Sequence changes in an antibody Fv against a Photobacterium DUF3179 protein

The target was a DUF3179 domain-containing (seleno)protein from an unclassified Photobacterium.

Target sequence: MAFIFKLAISYQAYYDEPTFPTVEYKDTRLPGKEKIWGLNVGEDYVAYTECFVCQHQAPINVVIGAQDIVLHFDETYESLGVFYNHTGKYIQDINCFGETESGRLARVETVKAGAYWIIWSDFFPQTDVNRL

Starting Fv, with VH and VL each numbered sequentially: VH: EVQLVESGGGLVQPGGSLRLSCAASGFDFDYPSNHWVRQAPGKGLEWVAYISPNSSYTYYADSVKGRFTISADTSKNTAYLQMNSLRAEDTAVYYCARPGSGYGRSAFAYWGQGTLVTVSS VL: DIQMTQSPSSLSASVGDRVTITCRASQSIHLYLAWYQQKPGKAPKLLIYSAEYLVSGVPSRFSGSRSGTDFTLTISSLQPEDFATYYCQQRYIRPDTFGQGTKVEIK

A model of the two together, with the target as the first chain:
Amino acid sequence: MAFIFKLAISYQAYYDEPTFPTVEYKDTRLPGKEKIWGLNVGEDYVAYTECFVCQHQAPINVVIGAQDIVLHFDETYESLGVFYNHTGKYIQDINCFGETESGRLARVETVKAGAYWIIWSDFFPQTDVNRL
Amino acid sequence: EVQLVESGGGLVQPGGSLRLSCAASGFDFDYPSNHWVRQAPGKGLEWVAYISPNSSYTYYADSVKGRFTISADTSKNTAYLQMNSLRAEDTAVYYCARPGSGYGRSAFAYWGQGTLVTVSS
Amino acid sequence: DIQMTQSPSSLSASVGDRVTITCRASQSIHLYLAWYQQKPGKAPKLLIYSAEYLVSGVPSRFSGSRSGTDFTLTISSLQPEDFATYYCQQRYIRPDTFGQGTKVEIK
Repeated sequence: MAFIFKLAISYQAYYDEPTFPTVEYKDTRLPGKEKIWGLNVGEDYVAYTECFVCQHQAPINVVIGAQDIVLHFDETYESLGVFYNHTGKYIQDINCFGETESGRLARVETVKAGAYWIIWSDFFPQTDVNRL
Repeated sequence: EVQLVESGGGLVQPGGSLRLSCAASGFDFDYPSNHWVRQAPGKGLEWVAYISPNSSYTYYADSVKGRFTISADTSKNTAYLQMNSLRAEDTAVYYCARPGSGYGRSAFAYWGQGTLVTVSS
Repeated sequence: DIQMTQSPSSLSASVGDRVTITCRASQSIHLYLAWYQQKPGKAPKLLIYSAEYLVSGVPSRFSGSRSGTDFTLTISSLQPEDFATYYCQQRYIRPDTFGQGTKVEIK
């Protein structure tokens, strides 16, 4: 879980205390310190709250940037898998490797875990927000 | 054979505490989660609590939040429900339940026999 | 929370009758609905998962179907062992929620 989020080096202090004197809190759709899973497909950016992700007990089939996408939260690894769904079917079950009854799906490589909303929304003001 | 066996139920006064156990055996695959479901006498089923396989996530029904604590000991393949500040409305048969594997993950395929908790003065 | 509204709350039927029980979700749960049978003093028994899939060993007279947020359990020809209470359950978004149950009684 925490590797990507910890690689900011002494970064726990930065993330635990995100003092951003030059970053204005403009987008109020979420609290500035809300942690999210962020990703993009092409130029289409989306954020998912941790609550949205972890409270779903099944794969989440969505459309991002005109692409069919499947989200899968693996309770064991505490990680969000994101995959392109080129099968033309609703994906009922998928594992953390992207394996389905219709074959293995390719991974979306842009996923960022644990981003602060104030930072994410500042970099990507066009982002969609998904919450429960 | 696959088995879930609850224990620890009994009679307790309001405000009291009980600890329920759910021992699992005969499973030959990793279990994704442990759940408690209760049924008050003559009533329907109510989901109570969930713990993830690595115990990193727990969730509780609003009716028990702050009073009940779910935990697990993976080395013993056993889940626990610590029930504190018990109330009369907690009187129920308590079942432990687990999802199936593969496509059966969408449902509780395995249930224990239940253990009765009675909260009465 | 997703509410599951089950109907009827009870019904009386004879052996051989076709029985239909419905369950409505308060929002989309896609296909993530299960049906359980429960006899007095026993734990629930899973009959159907993912709205339409029959558990191995469950008689083929049981079937499930979905139309939007409306789900149906059908028993095509009721047998004596089918007199029980039936529950639907959603497991799409936490918390898991059950319908209030349908008691199927002998007429």

All structures were computer models, and all effects on binding were predicted from them rather than measured.

Round 1. VH Y50H with VH P53G was predicted to be neutral relative to the starting Fv, which served as the reference. In CDR-H2, VH Y50 had packed against target E75 and hydrogen-bonded to it, whereas histidine only grazed target Q57 and E75. Glycine gave up the proline's faint contact with target E75 and T76. Meanwhile, target E75 gained packing from VH Y57 and a hydrogen bond from VH Y59, which may have offset the losses. Neither change was kept.

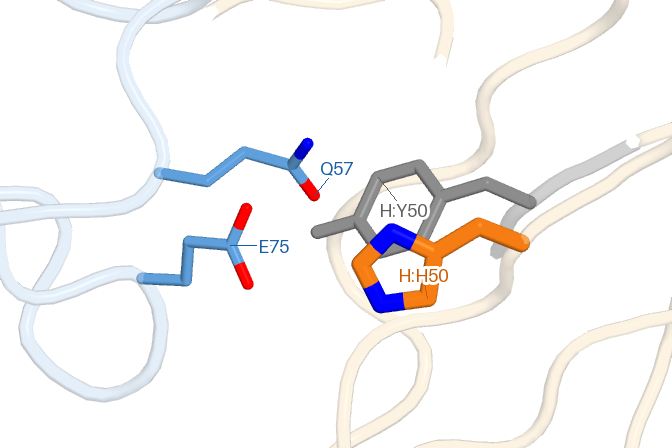
VH Y50H near target Q57 and E75, with the old side chain in gray, the new one in orange and target residues in blue. Only one of the repeated predictions is pictured each time, with dashes for its possible hydrogen bonds; a bond that most other predictions lack is treated as absent in the text.

Round 2. VH G102Y left predicted affinity about the same. This CDR-H3 glycine had brushed target D93, and the much larger tyrosine found no stable partner. VH S52, N54 and Y57 gained contacts with target E75, but VH Y103 lost its hydrogen bond to target E101. These shifts may have cancelled out, and the change was not retained.

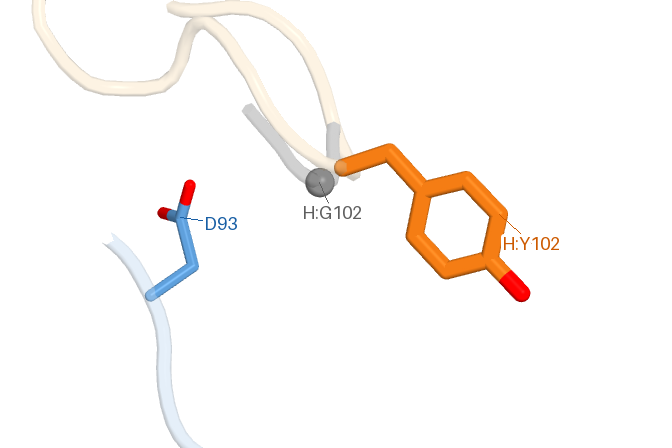
VH G102Y shown with target D93.

Round 3. VL I93S was expected to reduce affinity greatly and was discarded. The isoleucine, in CDR-L3, had rested against target H56. The serine variant could not be placed reliably on the target, so its contacts were unknown. A small polar side chain probably could not replace the nonpolar surface that isoleucine offered the histidine.

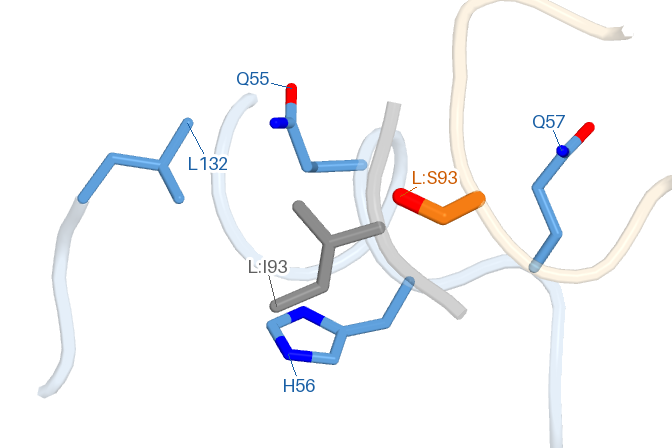
VL I93S shown with target Q55, H56, Q57 and L132.

Round 4. With VH S52P, the Fv was predicted to bind far more weakly, and the reference stood. The CDR-H2 serine had made only marginal contact with target E75, too little to explain the result, and the variant gave no dependable model of the complex. Proline restricts the backbone and lacks an amide hydrogen, so it may have distorted the loop facing target E75 and E78.

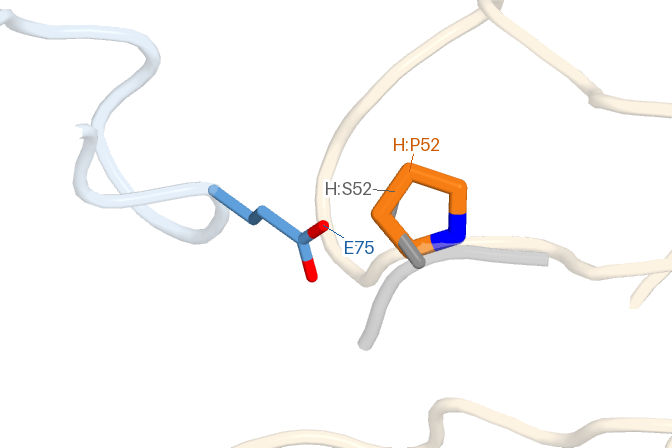
VH S52P beside target E75.

Round 5. VH Y59L together with VL Y92S was predicted to be strongly deleterious and was not kept. VH Y59 had only skimmed target C54 and Q55, while VL Y92 had lain against target H56 and A58 and shared a backbone hydrogen bond with target Q57. No convincing bound arrangement emerged for the variant. Loss of the VL aromatic ring was a plausible cause, although the changes were not tested separately.

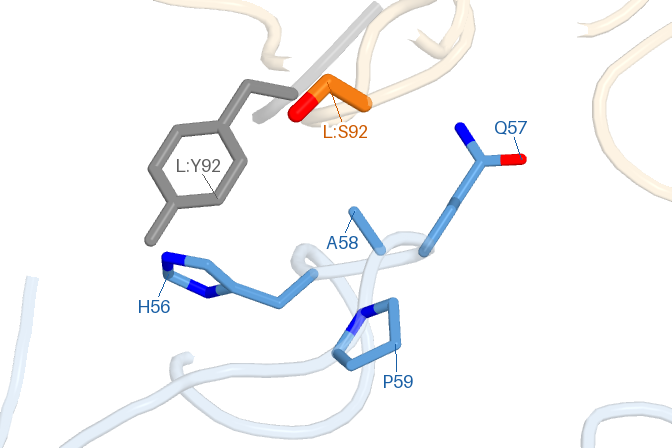
VL Y92S shown with target H56, Q57, A58 and P59.

Round 6. VH G104A with VL Y32N was expected to enhance affinity, and this variant became the reference. Neither glycine nor alanine at VH 104 engaged the target consistently. In CDR-L1, VL Y32 had packed against target A58 and Y90 and hydrogen-bonded to the backbone of target Q92. Asparagine kept only light contact with target A58 and Y90, while VL S50 in CDR-L2 gained a hydrogen bond to target Q92. The smaller residue may have let the VL loops settle differently, or alanine may have stiffened CDR-H3, but neither change could be credited alone.

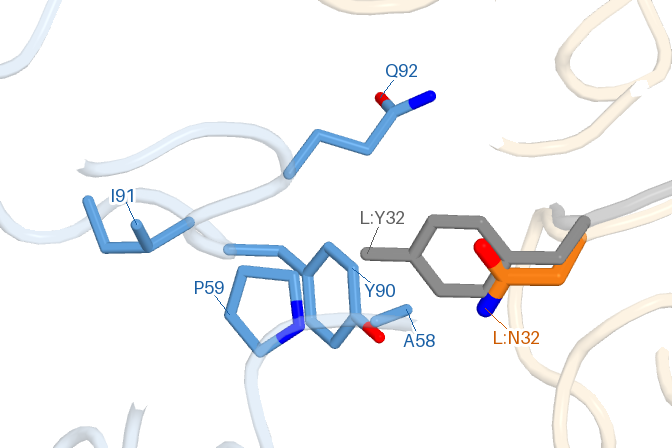
VL Y32N among target A58, P59, Y90, I91 and Q92.

Round 7. After VH Y50L and VL R94Y, predicted affinity was much lower than that of the new reference, and both were dropped. Leucine at VH 50 lost the contacts with target E75, and VH Y57 no longer packed against target E78. Tyrosine at VL 94 preserved the arginine's contacts with target Q55 and Q57, but replaced its salt bridge to target E75 with a hydrogen bond. Depriving this carboxylate of both a hydrogen-bond donor and a countercharge may have caused the decline.

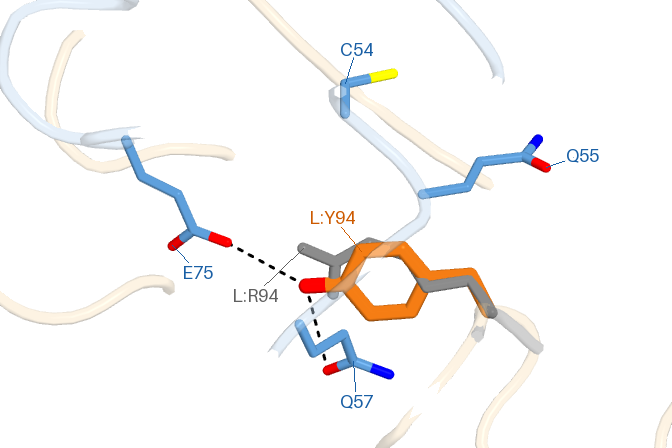
VL R94Y shown with target C54, Q55, Q57 and E75.

Round 8. The combination of VH Y57F and VL R91L was predicted to be very harmful and was rejected. Phenylalanine retained the tyrosine's packing against target F73 and E78 and also reached target E50 and C54. Leucine, having no polar side-chain group, could not reproduce the hydrogen bond from VL R91 to target Q57, and VL R94 lost its packing against target Q55. The contacts pointed toward the VL change without establishing it as the cause.

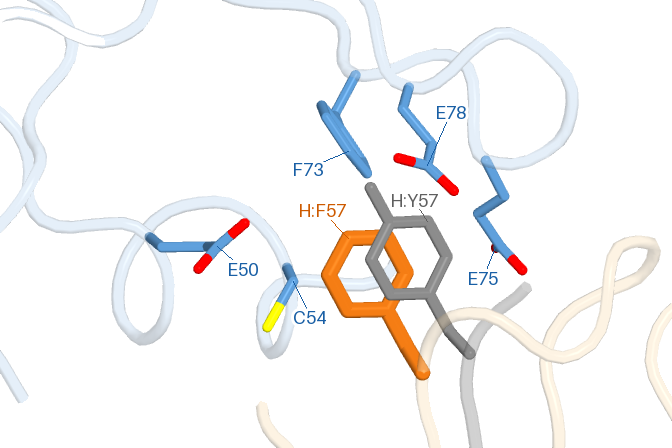
VH Y57F among target E50, C54, F73, E75 and E78.

Round 9. VL H30W and VL L31V were jointly predicted to be harmless but no improvement, so neither was carried forward. Tryptophan lay against target Y90 as histidine had. Valine kept the leucine's contact with target Q92 and added target Y90, to which VL N32 now hydrogen-bonded. This part of CDR-L1 appeared to tolerate exchanges that preserved aromatic or aliphatic character.

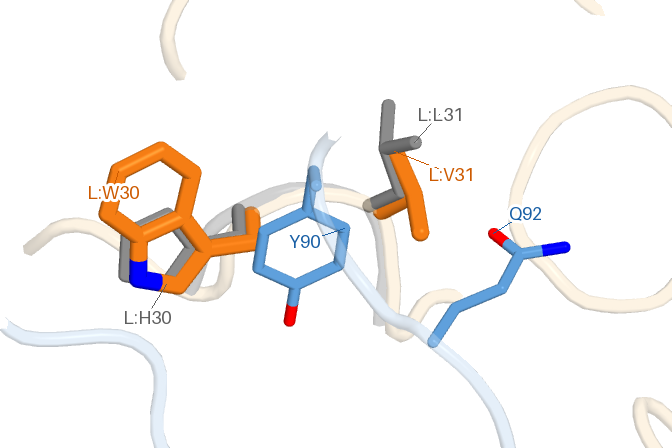
VL H30W and VL L31V beside target Y90 and Q92.

Round 10. The Fv carrying VL H30L and VL Y92K was predicted to bind much more weakly and was set aside. Leucine still packed against target Y90. Lysine held the backbone hydrogen bond with target Q57 but lost the tyrosine's packing against target H56 and A58. VH contacts also shifted, with mixed effects in CDR-H2 and losses between VH Y103 and target Q92 and E101. Together with round 5, this suggested that the ring at VL 92 mattered, though both rounds included a second change.

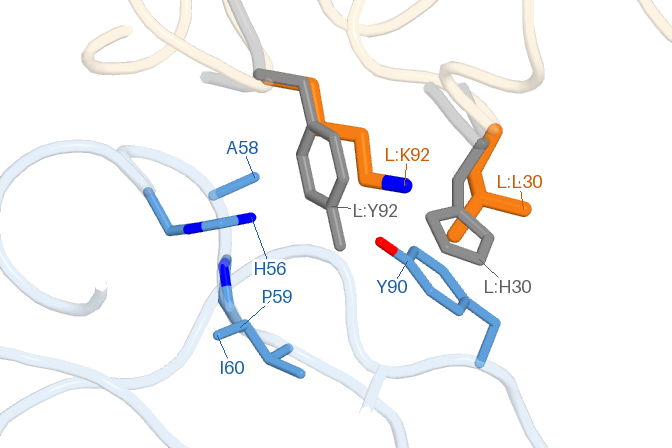
VL Y92K and VL H30L shown with target H56, A58, P59, I60 and Y90.

Round 11. Pairing VH Y50L with VL D96T was expected to reduce affinity sharply, leaving the reference in place. Leucine again failed to engage target E75, and threonine only grazed target Q57, to which the aspartate had hydrogen-bonded. Packing was also lost between VH Y57 and target F73 and E78, and between VH Y59 and target Q55. Since round 7 shared VH Y50L, the leucine may have contributed to both declines, but it was never tested alone.

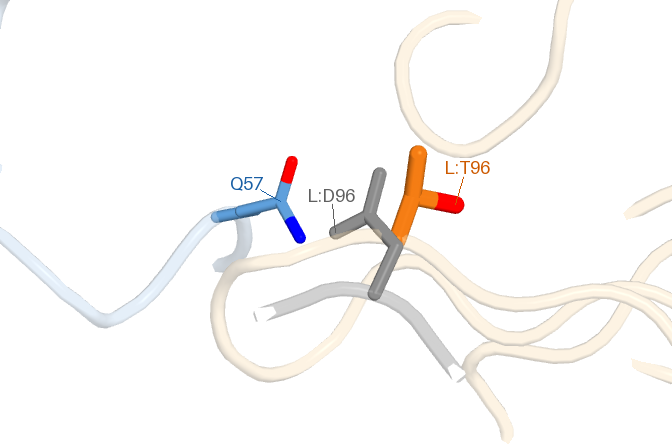
VL D96T beside target Q57.

Round 12. VH Y103R with VL R94P was predicted to be severely deleterious and was not adopted. VH Y103 had packed against target Q92 and D93 and hydrogen-bonded to target E101. VL R94 had engaged target Q55, Q57 and E75. The variant's position on the target was too uncertain to assign contacts. Proline offers neither a positive charge nor a backbone amide hydrogen, but this round alone could not show which change was responsible.

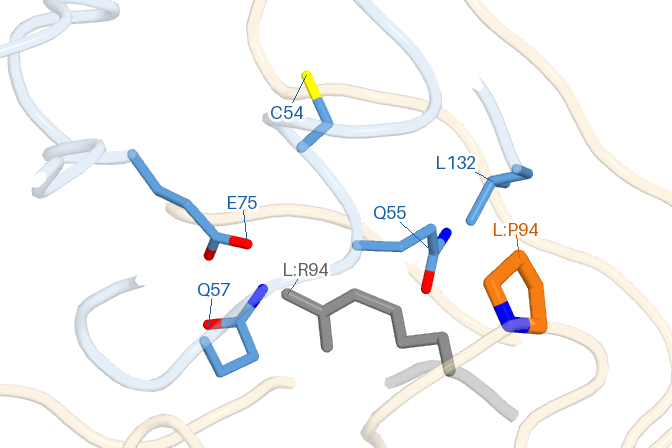
VL R94P shown with target C54, Q55, Q57, E75 and L132.

Round 13. Predicted affinity was lower with VH Y50R and VL L31Q, and the pair was discarded. Arginine formed a salt bridge with target E75 in place of the tyrosine's contacts, and packing at VL 31 moved from target Q92 to Y90. VH Y57 gained contact with target E75, but VH N54 lost its hydrogen bond to target E78, and VH Y59 and VL R94 stopped packing against target Q55. Because VL R94 already paired with target E75, another bulky cation may have crowded the site, although the glutamine could also have contributed.

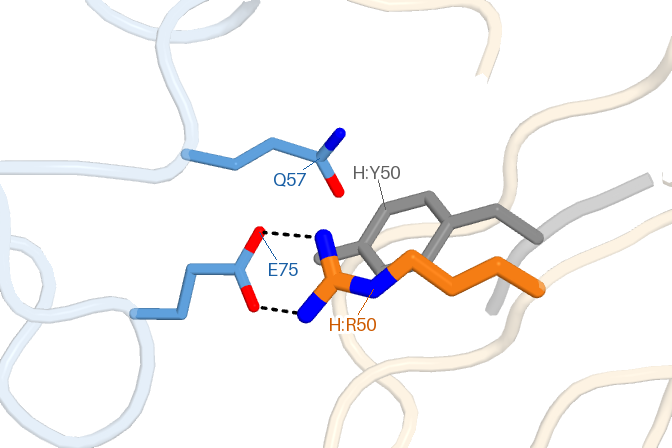
VH Y50R near target Q57 and E75.

Round 14. On its own, VH Y103R was predicted to be neutral, and the reference kept its tyrosine. Arginine maintained packing against target Q92, lost it against target D93, and turned the hydrogen bond with target E101 into a salt bridge. This acidic patch seemed to accept either side chain, which implicated VL R94P in the decline in round 12.

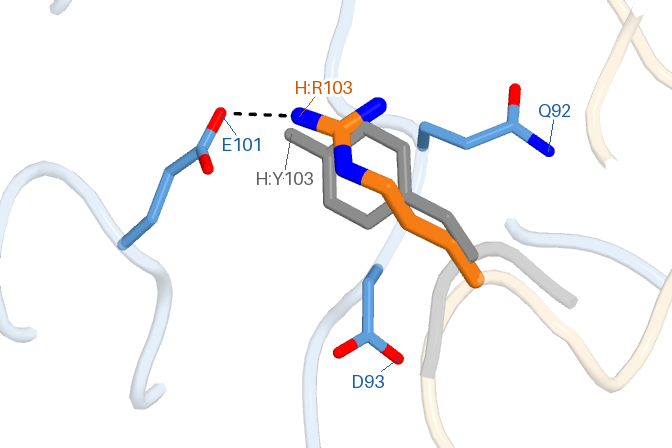
VH Y103R shown with target Q92, D93 and E101.

Round 15. VH Y103N with VL R94P gave far lower predicted affinity and was rejected. No reliable complex was obtained, so the fate of the contacts from VH Y103 to target Q92, D93 and E101, and from VL R94 to target Q55, Q57 and E75, was unknown. The result again suggested that proline was unsuitable at VL 94, though an added cost from the short asparagine remained possible.

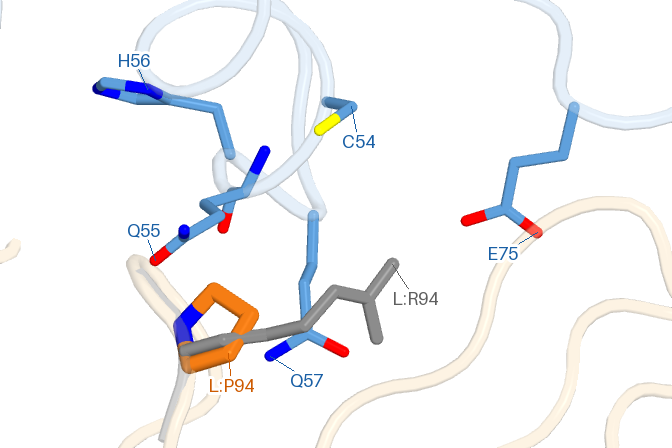
VL R94P, with the variant laid onto the earlier design's pose, near target C54, Q55, H56, Q57 and E75.

Round 16. With VH Y50D alone, the Fv was predicted to bind more tightly and became the reference. Aspartate gave up the tyrosine's hydrogen bond and packing with target E75 and only brushed target Q57. VH S52 and Y57 now packed against target E75, and VH Y59 hydrogen-bonded to it, while VH N54 lost its bond to target E78 and VH Y59 its packing against target Q55. The benefit was probably indirect, arising from a rearrangement of CDR-H2. The bond from VH Y59 to target E75 had also appeared in the neutral variant with histidine at VH 50, but not in those with leucine or arginine.

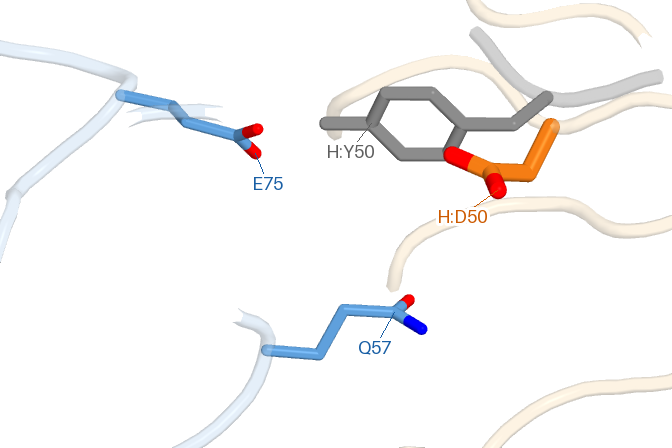
VH Y50D near target Q57 and E75.

The best design overall carried VH Y50D, VH G104A and VL Y32N, and was predicted to bind much more tightly than the starting Fv, through a confidently modelled interface.

Final Fv: VH: EVQLVESGGGLVQPGGSLRLSCAASGFDFDYPSNHWVRQAPGKGLEWVADISPNSSYTYYADSVKGRFTISADTSKNTAYLQMNSLRAEDTAVYYCARPGSGYARSAFAYWGQGTLVTVSS VL: DIQMTQSPSSLSASVGDRVTITCRASQSIHLNLAWYQQKPGKAPKLLIYSAEYLVSGVPSRFSGSRSGTDFTLTISSLQPEDFATYYCQQRYIRPDTFGQGTKVEIK

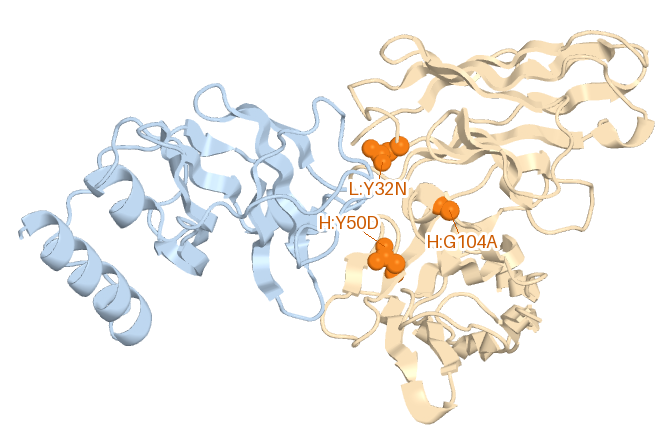
The whole final complex, with the target in pale blue, the Fv in pale orange and side chains that differ from the start as orange spheres.

Overall, the predictions favored an intact CDR-L3 along target C54 to A58. This meant hydrogen-bonding side chains at VL R91 and D96 for target Q57, an aromatic VL Y92 and a nonpolar VL I93 against target H56, and a positive VL R94 to pair with target E75. Of these, only VL I93 was tested in isolation. In CDR-H2, the favored design placed the small VH S52 and the aromatic VH Y57 and Y59 around target E75, with VH Y57 also covering target F73 and E78, and had aspartate rather than tyrosine at VH 50.

In CDR-H3, the models accepted tyrosine or arginine at VH 103 opposite target E101, and paired VH R105 with target D93. CDR-L1, facing target Y90 and Q92, tolerated conservative exchanges, and asparagine at VL 32 was favored in combination with alanine at VH 104. The predictions argued against proline at VH 52 or VL 94 and serine at VL 93. On the weaker evidence of paired changes, they also disfavored leucine or arginine at VH 50, loss of the ring at VL 92, and removal of the charged side chains at VL 91, 94 and 96.